A surface that mixes carboxylates, aromatic rings and polar loops poses a chemical problem: a binder must cover the nonpolar patches while compensating polar groups for the water they lose. Here that surface belongs to a gamma-glutamylcyclotransferase AIG2-like domain-containing protein from Mucilaginibacter, and the binder is a nanobody. All structures and binding effects described are predicted by computer, not measured at the bench.

Target: MEYIFVYGTLLKTFNAGVMRSVQEYLHFEGKGSILGQLYDLGQYPGLVEVASATDTITGEVYRTNNAQAVFAVLDEYEGDEYNRVVKTVKLGNQKEINCWVYVFIQELHPSHIKIINGDYLAYIRDKVNESNY

Starting nanobody: QVQLQESGGGLVQAGGSLRLSCAASGSIVSIITVGWYRQAPGKLRELVAAIRRGGSTKYADSVKGRFTISRDNAKNTVYLQMNSLKAEDTAVYYCNAREKTMYGLTDYWGQGTQVTVSS

The predicted pose of the binder on its target:
Amino acid sequence: MEYIFVYGTLLKTFNAGVMRSVQEYLHFEGKGSILGQLYDLGQYPGLVEVASATDTITGEVYRTNNAQAVFAVLDEYEGDEYNRVVKTVKLGNQKEINCWVYVFIQELHPSHIKIINGDYLAYIRDKVNESNY
Amino acid sequence: QVQLQESGGGLVQAGGSLRLSCAASGSIVSIITVGWYRQAPGKLRELVAAIRRGGSTKYADSVKGRFTISRDNAKNTVYLQMNSLKAEDTAVYYCNAREKTMYGLTDYWGQGTQVTVSS
């Protein structure tokens, strides 16, 4: 039994085709949070590990009984800019579980934008309003 | 939309070299893999080489040590250096770009460029 934490384009609201293709192996456990920093990389976000993280990133936890099938699809989708690692995720009831998470492993550039509140959905909603500046 | 423009194909003697180029334009910011496939008459299209956005590369066993894939990010161009060419390398070579979207991975293909290796 393995757990997966997602925080970007794989969130439920986006209805990603890659998530649908493995949905028979996935069970939604609930919302959760993880320590780290979140960046807008242009068309998708990346979670960056930092040694003394105080920021939280919000996302969703899924359970799977067929990690091999799920990871074959998701590893291909995420690509080599990410590494899949185990990190502690806090659930809404304060319970902690270990989840697989895709962390961004490339060097950050000045064009990458920190998502201050760690909430990709809120960030994308706010981007719609950028043209009103 | 992604547009791929291939160049560098042609006729070359066995043992010779050729360099293919694939220039990408359009909405390319979410392209995570660029690669080369080839198809000889009567055969299935096969992967030759690919380079992923993070820099990792993959090669078909039949070309390892002879072909090198590389990229120039300033020109949005991927190259395939083909050395020690053999008759069995004769094929139409296609550039492929793979886009990461919320729907999954989407493939874009070039028109193909003919590579012919004569003895």
């Amino acid at each position: 039994m393995e757990y997966i934490f997602v925080y970007g384009t794989l969130l439920k609201t986006f209805n990603a085709g890659v998530m649908r293709s493995v949905q028979e192996y996935l069970h939604f456990e609930g919302k959760g949070s993880i320590l780290g920093q979140l960046y807008d990389l242009g068309q998708y976000p990346g979670l960056v590990e930092v040694a003394s993280a105080t920021d939280t990133i919000t996302g969703e936890v899924y359970r799977t009984n067929n990690a091999q099938a799920v990871f074959a699809v998701l590893d291909e989708y995420e690509g080599d800019e990410y590494n899949r690692v185990v990190k502690t995720v806090k659930l809404g009831n304060q319970k902690e579980i270990n989840c697989w998470v895709y962390v961004f492993i490339q060097e950050l550039h000045p064009s990458h934008i920190k998502i201050i509140n760690g909430d990709y959905l809120a960030y994308i909603r706010d981007k719609v309003n950028e043209s009103n500046y | 939309q992604v547009q791929l423009q291939e160049s560098g194909g042609g006729l070359v003697q066995a043992g010779g070299s050729l360099r293919l180029s694939c220039a990408a334009s359009g909405s390319i910011v979410s392209i995570i893999t660029v690669g080369w496939y080839r198809q000889a008459p009567g055969k299935l299209r096969e992967l030759v080489a690919a380079i992923r956005r993070g820099g990792s590369t993959k090669y078909a066993d039949s070309v390892k040590g002879r072909f090198t894939i590389s990229r120039d990010n300033a020109k949005n161009t991927v190259y395939l250096q083909m050395n020690s060419l053999k008759a069995e390398d004769t094929a139409v070579y296609y550039c492929n770009a793979r886009e990461k979207t919320m729907y999954g991975l989407t493939d874009y293909w070039g028109q193909g460029t003919q590579v012919t290796v004569s003895s």

Residues are numbered sequentially along each chain, without an antibody numbering scheme. Each mutant is built from, and compared with, the best design so far, called the template. The first template has no reliably modelled binding orientation.

## Mutant 1: positions 32 and 103

With leucine in place of Ile32 (CDR1) and phenylalanine in place of Tyr103 (CDR3), predicted affinity decreases. Neither design docks convincingly, so contacts cannot explain the difference.

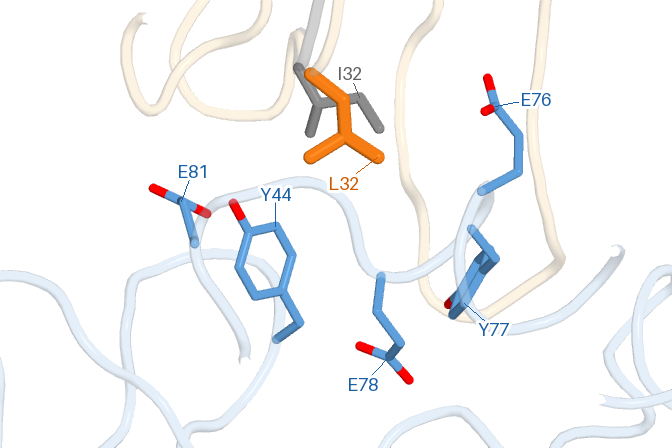
Leucine in place of Ile32 near target Tyr44 and Tyr77, with the old side chain gray, the new orange and the target blue. Throughout, dashed lines are the polar contacts of just the one model drawn; some don't hold up in repeat predictions, and the text doesn't count them.

## Mutant 2: positions 54 and 104

Arginine in place of Gly54 (CDR2), with asparagine in place of Gly104 (CDR3), is expected to hurt. Both replacements restrict a flexible backbone, but no dependable pose emerges to show whether that matters.

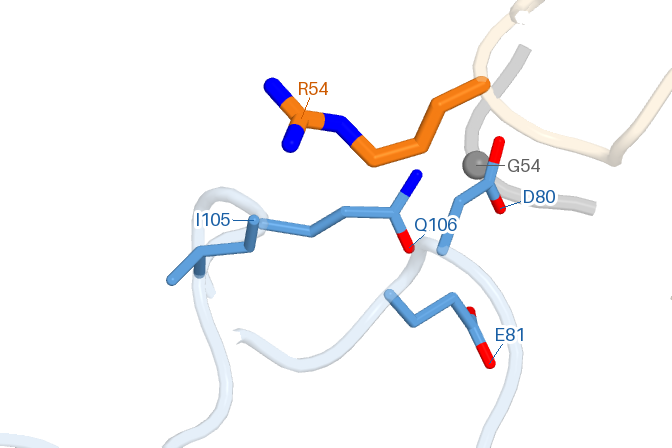
Arginine in place of Gly54, with target Asp80 and Glu81.

## Mutant 3: positions 52 and 101

Threonine in place of Arg52 (CDR2) and tryptophan in place of Thr101 (CDR3) lower predicted affinity. A charge goes and a large ring arrives, yet the orientation remains unresolved.

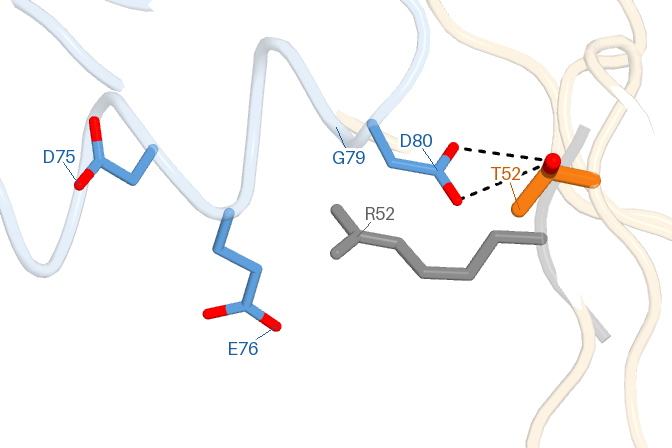
Threonine in place of Arg52, with target Glu76 and Asp80.

## Mutant 4: positions 56 and 98

Tyrosine in place of Ser56 (CDR2), together with asparagine in place of Arg98 (CDR3), is expected to hurt. Again no contacts can be trusted, and the starting design remains the template.

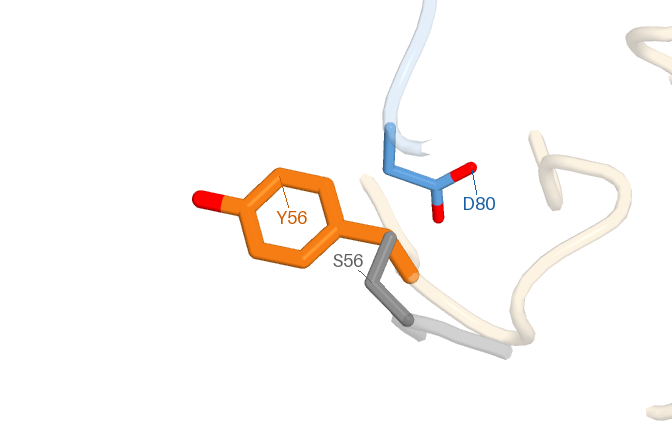
Tyrosine in place of Ser56, with target Asp80.

## Mutant 5: position 53

With lysine in place of Arg53 (CDR2), the modelled interface improves. A credible pose appears, in which Lys53 hydrogen-bonds to target Tyr44 and lies against target Glu81. Both side chains are positive, so lysine's compact amine presumably fits better than arginine's broad guanidinium. This becomes the template.

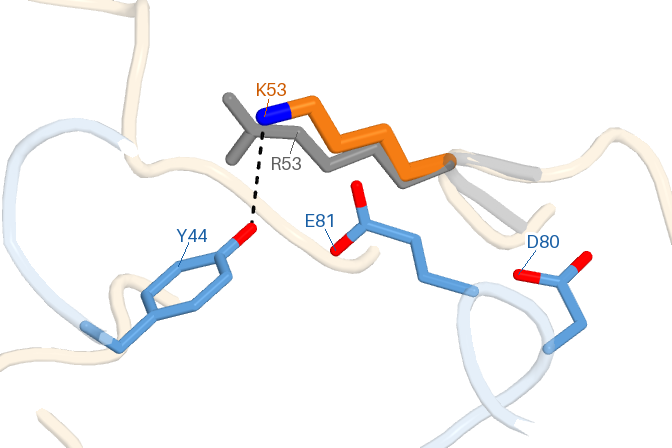
Lysine in place of Arg53, with target Tyr44, Asp80 and Glu81.

## Mutant 6: positions 52 and 101

Given valine in place of Arg52 and tyrosine in place of Thr101, predicted affinity decreases sharply. In the template, Arg52 forms a salt bridge with target Glu76, and Thr101 rests against target Gln43. The mutant has no settled pose. Valine cannot pair with a carboxylate, a plausible cause, although tyrosine may contribute.

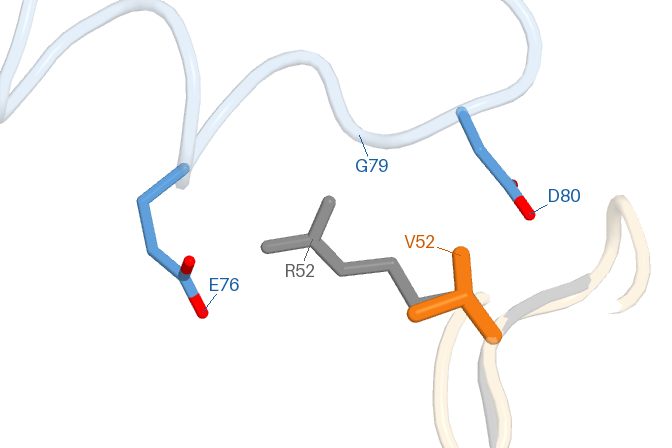
Valine in place of Arg52, overlaid on the template's pose, with target Glu76, Gly79 and Asp80.

## Mutant 7: positions 56 and 105

Methionine in place of Ser56 and phenylalanine in place of Leu105 (CDR3) are expected to hurt badly. Ser56 holds target Asp80 through both backbone and side-chain hydrogen bonds, while Leu105 meets target Tyr77. Losing the hydroxyl or crowding that ring could explain why the pose becomes uncertain.

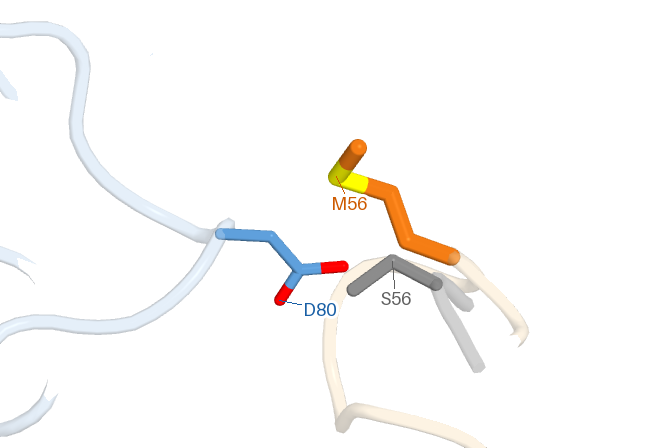
Methionine in place of Ser56, with target Asp80.

## Mutant 8: positions 32 and 54

Valine in place of Ile32 and alanine in place of Gly54 increase predicted affinity. The shorter valine still touches target Tyr44. Alanine preserves the backbone hydrogen bond to target Asp80 and adds packing against that residue. Either replacement may be responsible, and both enter the template.

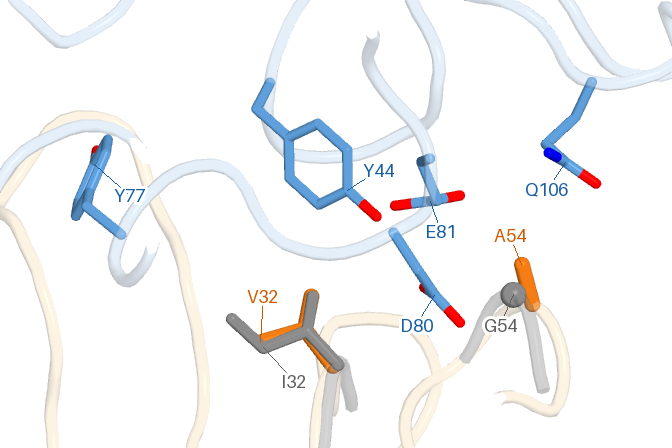
Valine in place of Ile32 and alanine in place of Gly54, with target Tyr44 and Asp80.

## Mutant 9: positions 32 and 101

With methionine in place of Val32 and tyrosine in place of Thr101, the modelled interface deteriorates. Tyr101 retains contact with target Gln43, but methionine leaves target Tyr44 and only grazes target residues 76–79. Binder Arg98 takes over the Glu76 salt bridge from Arg52. Binder Tyr103 gains a backbone hydrogen bond to target Gly17, while Ser30 and Met102 lose their holds on Gln43. The added bulk seems to shift the nanobody.

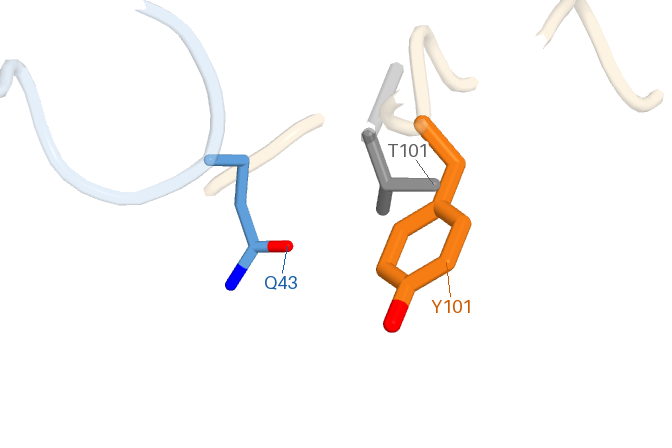
Tyrosine in place of Thr101, with target Gln43.

## Mutant 10: positions 32 and 52

Arginine in place of Val32, combined with histidine in place of Arg52, causes a steep decrease in predicted affinity. No reliable pose remains. A long, charged chain may be ill suited to valine's spot against target Tyr44, and the shorter, mostly neutral histidine is a poor salt-bridge partner for target Glu76.

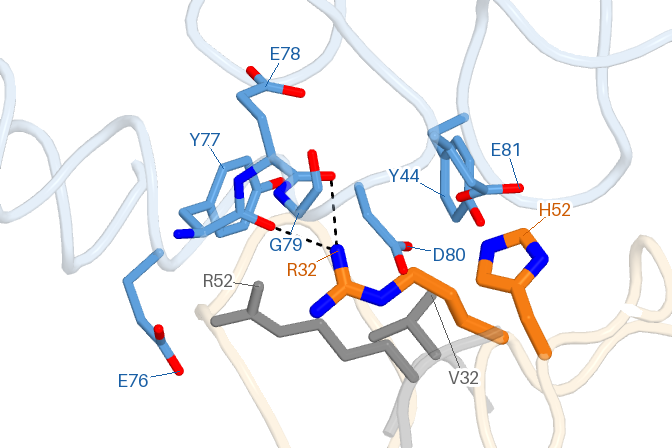
Arginine in place of Val32 and histidine in place of Arg52, with target Tyr44 and Glu76.

## Mutant 11: positions 27 and 102

Arginine in place of Ser27 (CDR1) and isoleucine in place of Met102 (CDR3) are expected to help. Arginine reaches target Gln43, whereas serine had no lasting partner. Isoleucine gives up methionine's backbone hydrogen bond to Gln43 but adds target Tyr120 to its contacts with Phe14 and Ile124. A branched hydrocarbon plausibly suits this nonpolar patch. Both replacements are carried forward.

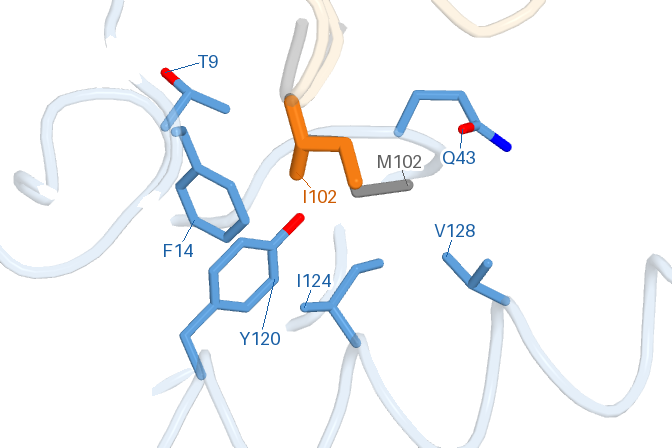
Isoleucine in place of Met102, with target Phe14, Tyr120 and Ile124.

## Mutant 12: positions 53 and 54

With arginine in place of Lys53 and glycine in place of Ala54, the modelled interface deteriorates greatly. Arginine gains a salt bridge to target Glu81 but lacks the hydrogen bond to target Tyr44. Glycine keeps the backbone bond to target Asp80 while shedding alanine's packing on Asp80, Glu81 and Gln106. A new ion pair does not guarantee a net gain.

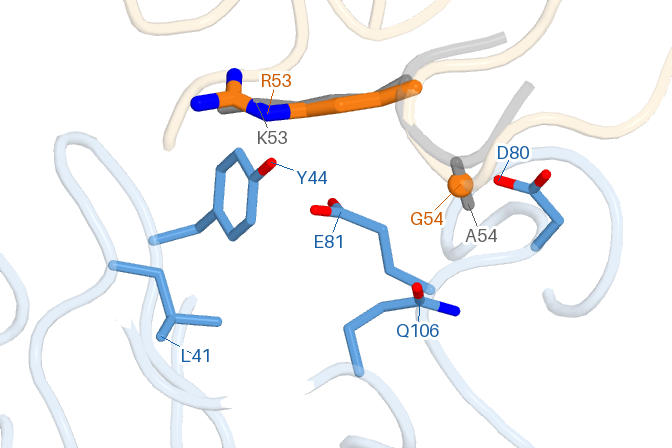
Arginine in place of Lys53 and glycine in place of Ala54, with target Tyr44, Asp80 and Glu81.

## Mutant 13: positions 29 and 30

Predicted affinity increases with threonine in place of Val29 and glycine in place of Ser30, both in CDR1. The old residues lie against target Gly42 and Gln43, respectively, and the new ones merely brush that loop. Contacts do not explain the gain, though glycine may relieve strain. The template takes both replacements.

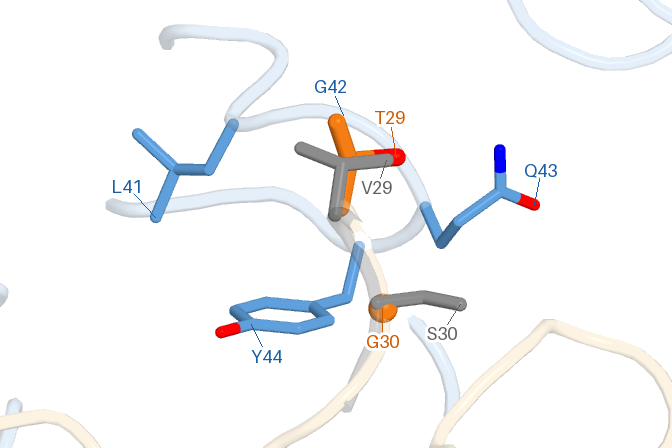
Threonine in place of Val29 and glycine in place of Ser30, with target residues Leu41 through Tyr44.

## Mutant 14: positions 29 and 99

Serine in place of Thr29 and aspartate in place of Glu99 (CDR3) decrease predicted affinity. Serine gains a hydrogen bond to target Gln43, and neither acid at position 99 engages the target consistently, so the loss has no evident explanation.

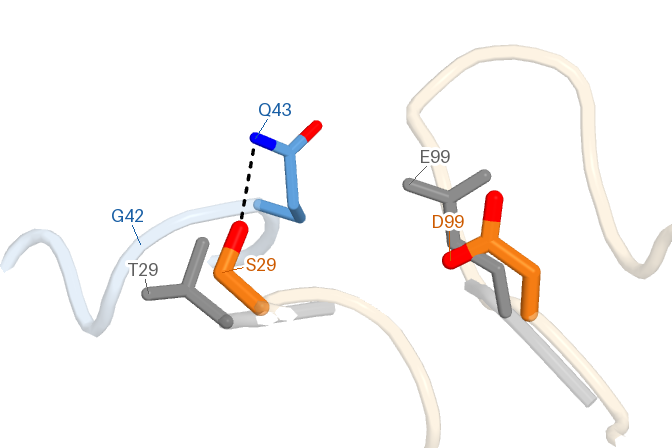
Serine in place of Thr29 and aspartate in place of Glu99, with target Gly42 and Gln43.

## Mutant 15: positions 33 and 54

With leucine in place of Thr33 (CDR1) and glycine in place of Ala54, the modelled interface improves. Position 33 has no persistent target contact before or after, and glycine retains only the backbone bond to target Asp80. However, binder Thr29 now hydrogen-bonds to target Gln43, and Arg52 settles against target Gly79, suggesting an indirect adjustment of the loops. Both replacements join the template. Glycine's acceptability here makes Arg53 the likelier cause of the loss in mutant 12.

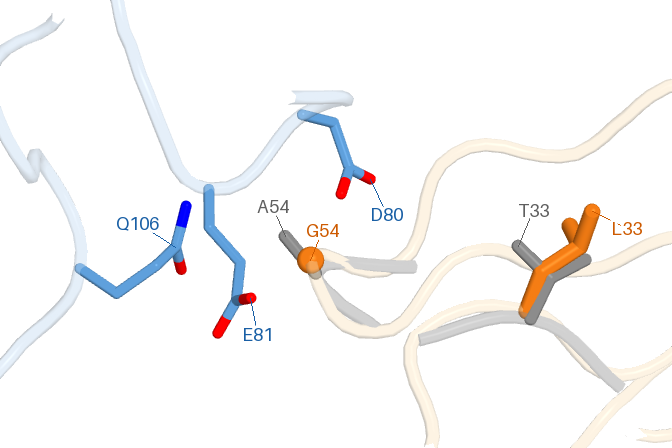
Leucine in place of Thr33 and glycine in place of Ala54, with target Asp80, Glu81 and Gln106.

## Mutant 16: positions 27 and 105

Serine in place of Arg27 and glycine in place of Leu105 are expected to hurt severely. Contacts with target Gln43 and Tyr77, respectively, disappear, as does binder Thr29's hydrogen bond. Both new residues are probably too small to reach their former partners.

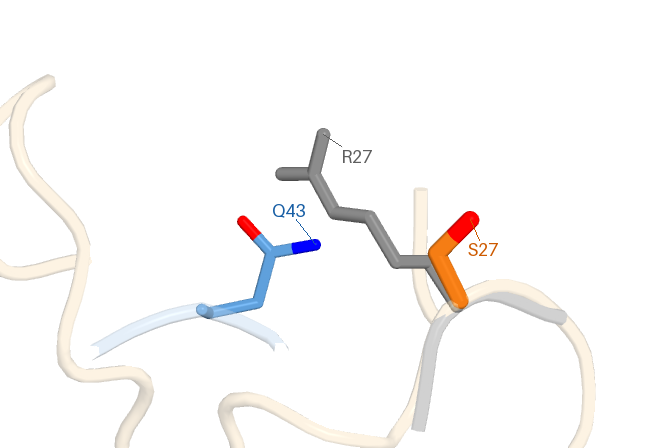
Serine in place of Arg27, with target Gln43.

## Mutant 17: positions 29 and 100

With serine in place of Thr29 and serine in place of Lys100 (CDR3), predicted affinity decreases dramatically. The pose is no longer well defined. In the template, Lys100 lays its hydrocarbon chain against target Tyr44 and Tyr77 and pairs its amine with target Glu78. Serine can reproduce neither role. Since mutant 14 still docks with Ser29, losing lysine is the more probable cause.

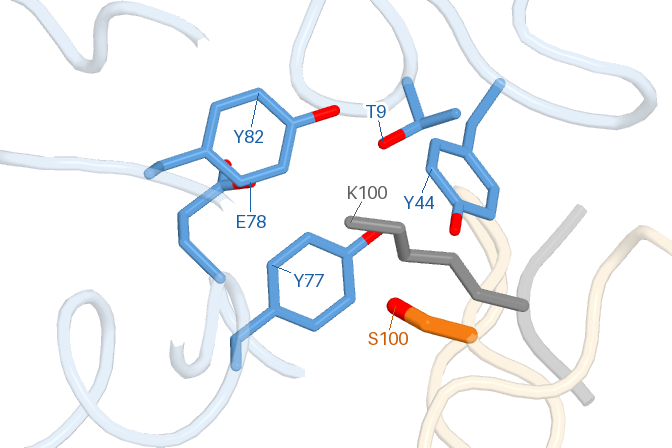
Serine in place of Lys100, overlaid on the template's pose, with target Tyr44, Tyr77 and Glu78.

## Mutant 18: position 30

Isoleucine in place of Gly30 makes the modelled interface deteriorate markedly. Isoleucine presses against target Gln43 and Tyr44, which glycine only skims. Binder Ile102 gains contact with target Thr9, but Thr101 loses Gln43. Despite the extra packing, the branched side chain appears to displace its neighbours.

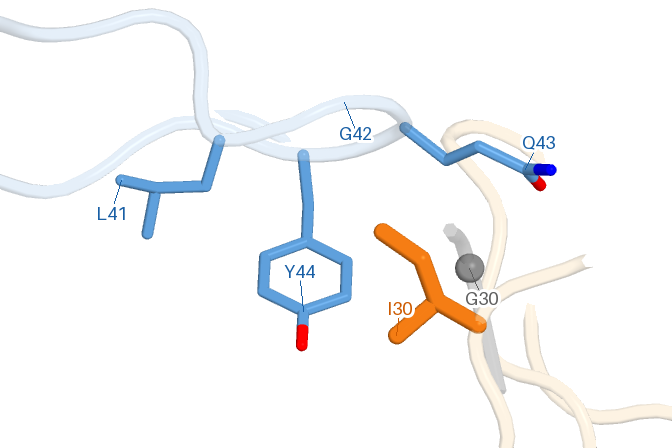
Isoleucine in place of Gly30, with target Gln43 and Tyr44.

## What the target favors

Mutant 15 is the best design overall, with a confidently modelled interface and far better predicted binding than the start. It carries Arg27, Thr29, Gly30, Val32, Leu33, Lys53 and Ile102, with position 54 back at glycine.

Final nanobody: QVQLQESGGGLVQAGGSLRLSCAASGRITGIVLVGWYRQAPGKLRELVAAIRKGGSTKYADSVKGRFTISRDNAKNTVYLQMNSLKAEDTAVYYCNAREKTIYGLTDYWGQGTQVTVSS

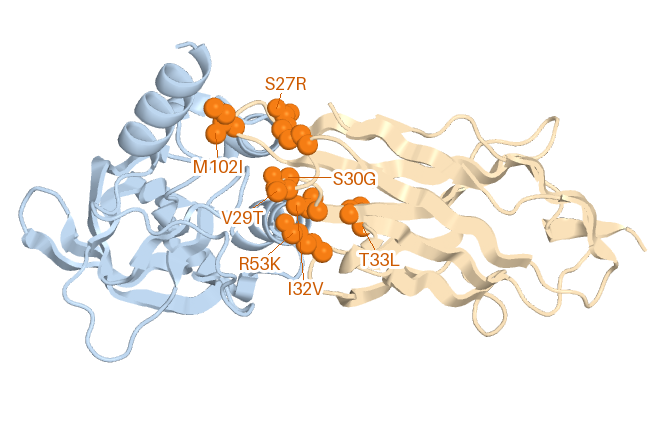
The final complex, with the target pale blue, the binder pale orange and side chains that differ from the start as orange spheres.

The predictions favor long, positive side chains opposite the acidic loop: binder Arg52 for target Glu76, and binder Lys100 for target Glu78 and the neighbouring tyrosines. Position 53 prefers lysine, which hydrogen-bonds to target Tyr44. Target Asp80 is held by the backbone of binder residues 54–56 and the Ser56 hydroxyl.

Nonpolar contact comes from moderately sized binder residues: Val32 on target Tyr44, Leu105 on target Tyr77, and Ile102 on target Phe14, Tyr120 and Ile124. Binder Arg27, Thr29 and Thr101 surround target Gln43, with room left by Gly30.

The clearest things to avoid are arginine at 53 and bulk at 30. Paired replacements also argue, less directly, against long side chains at 32, large rings at 101, and losing the charges at 52 and 100, the hydroxyl at 56 or the leucine at 105.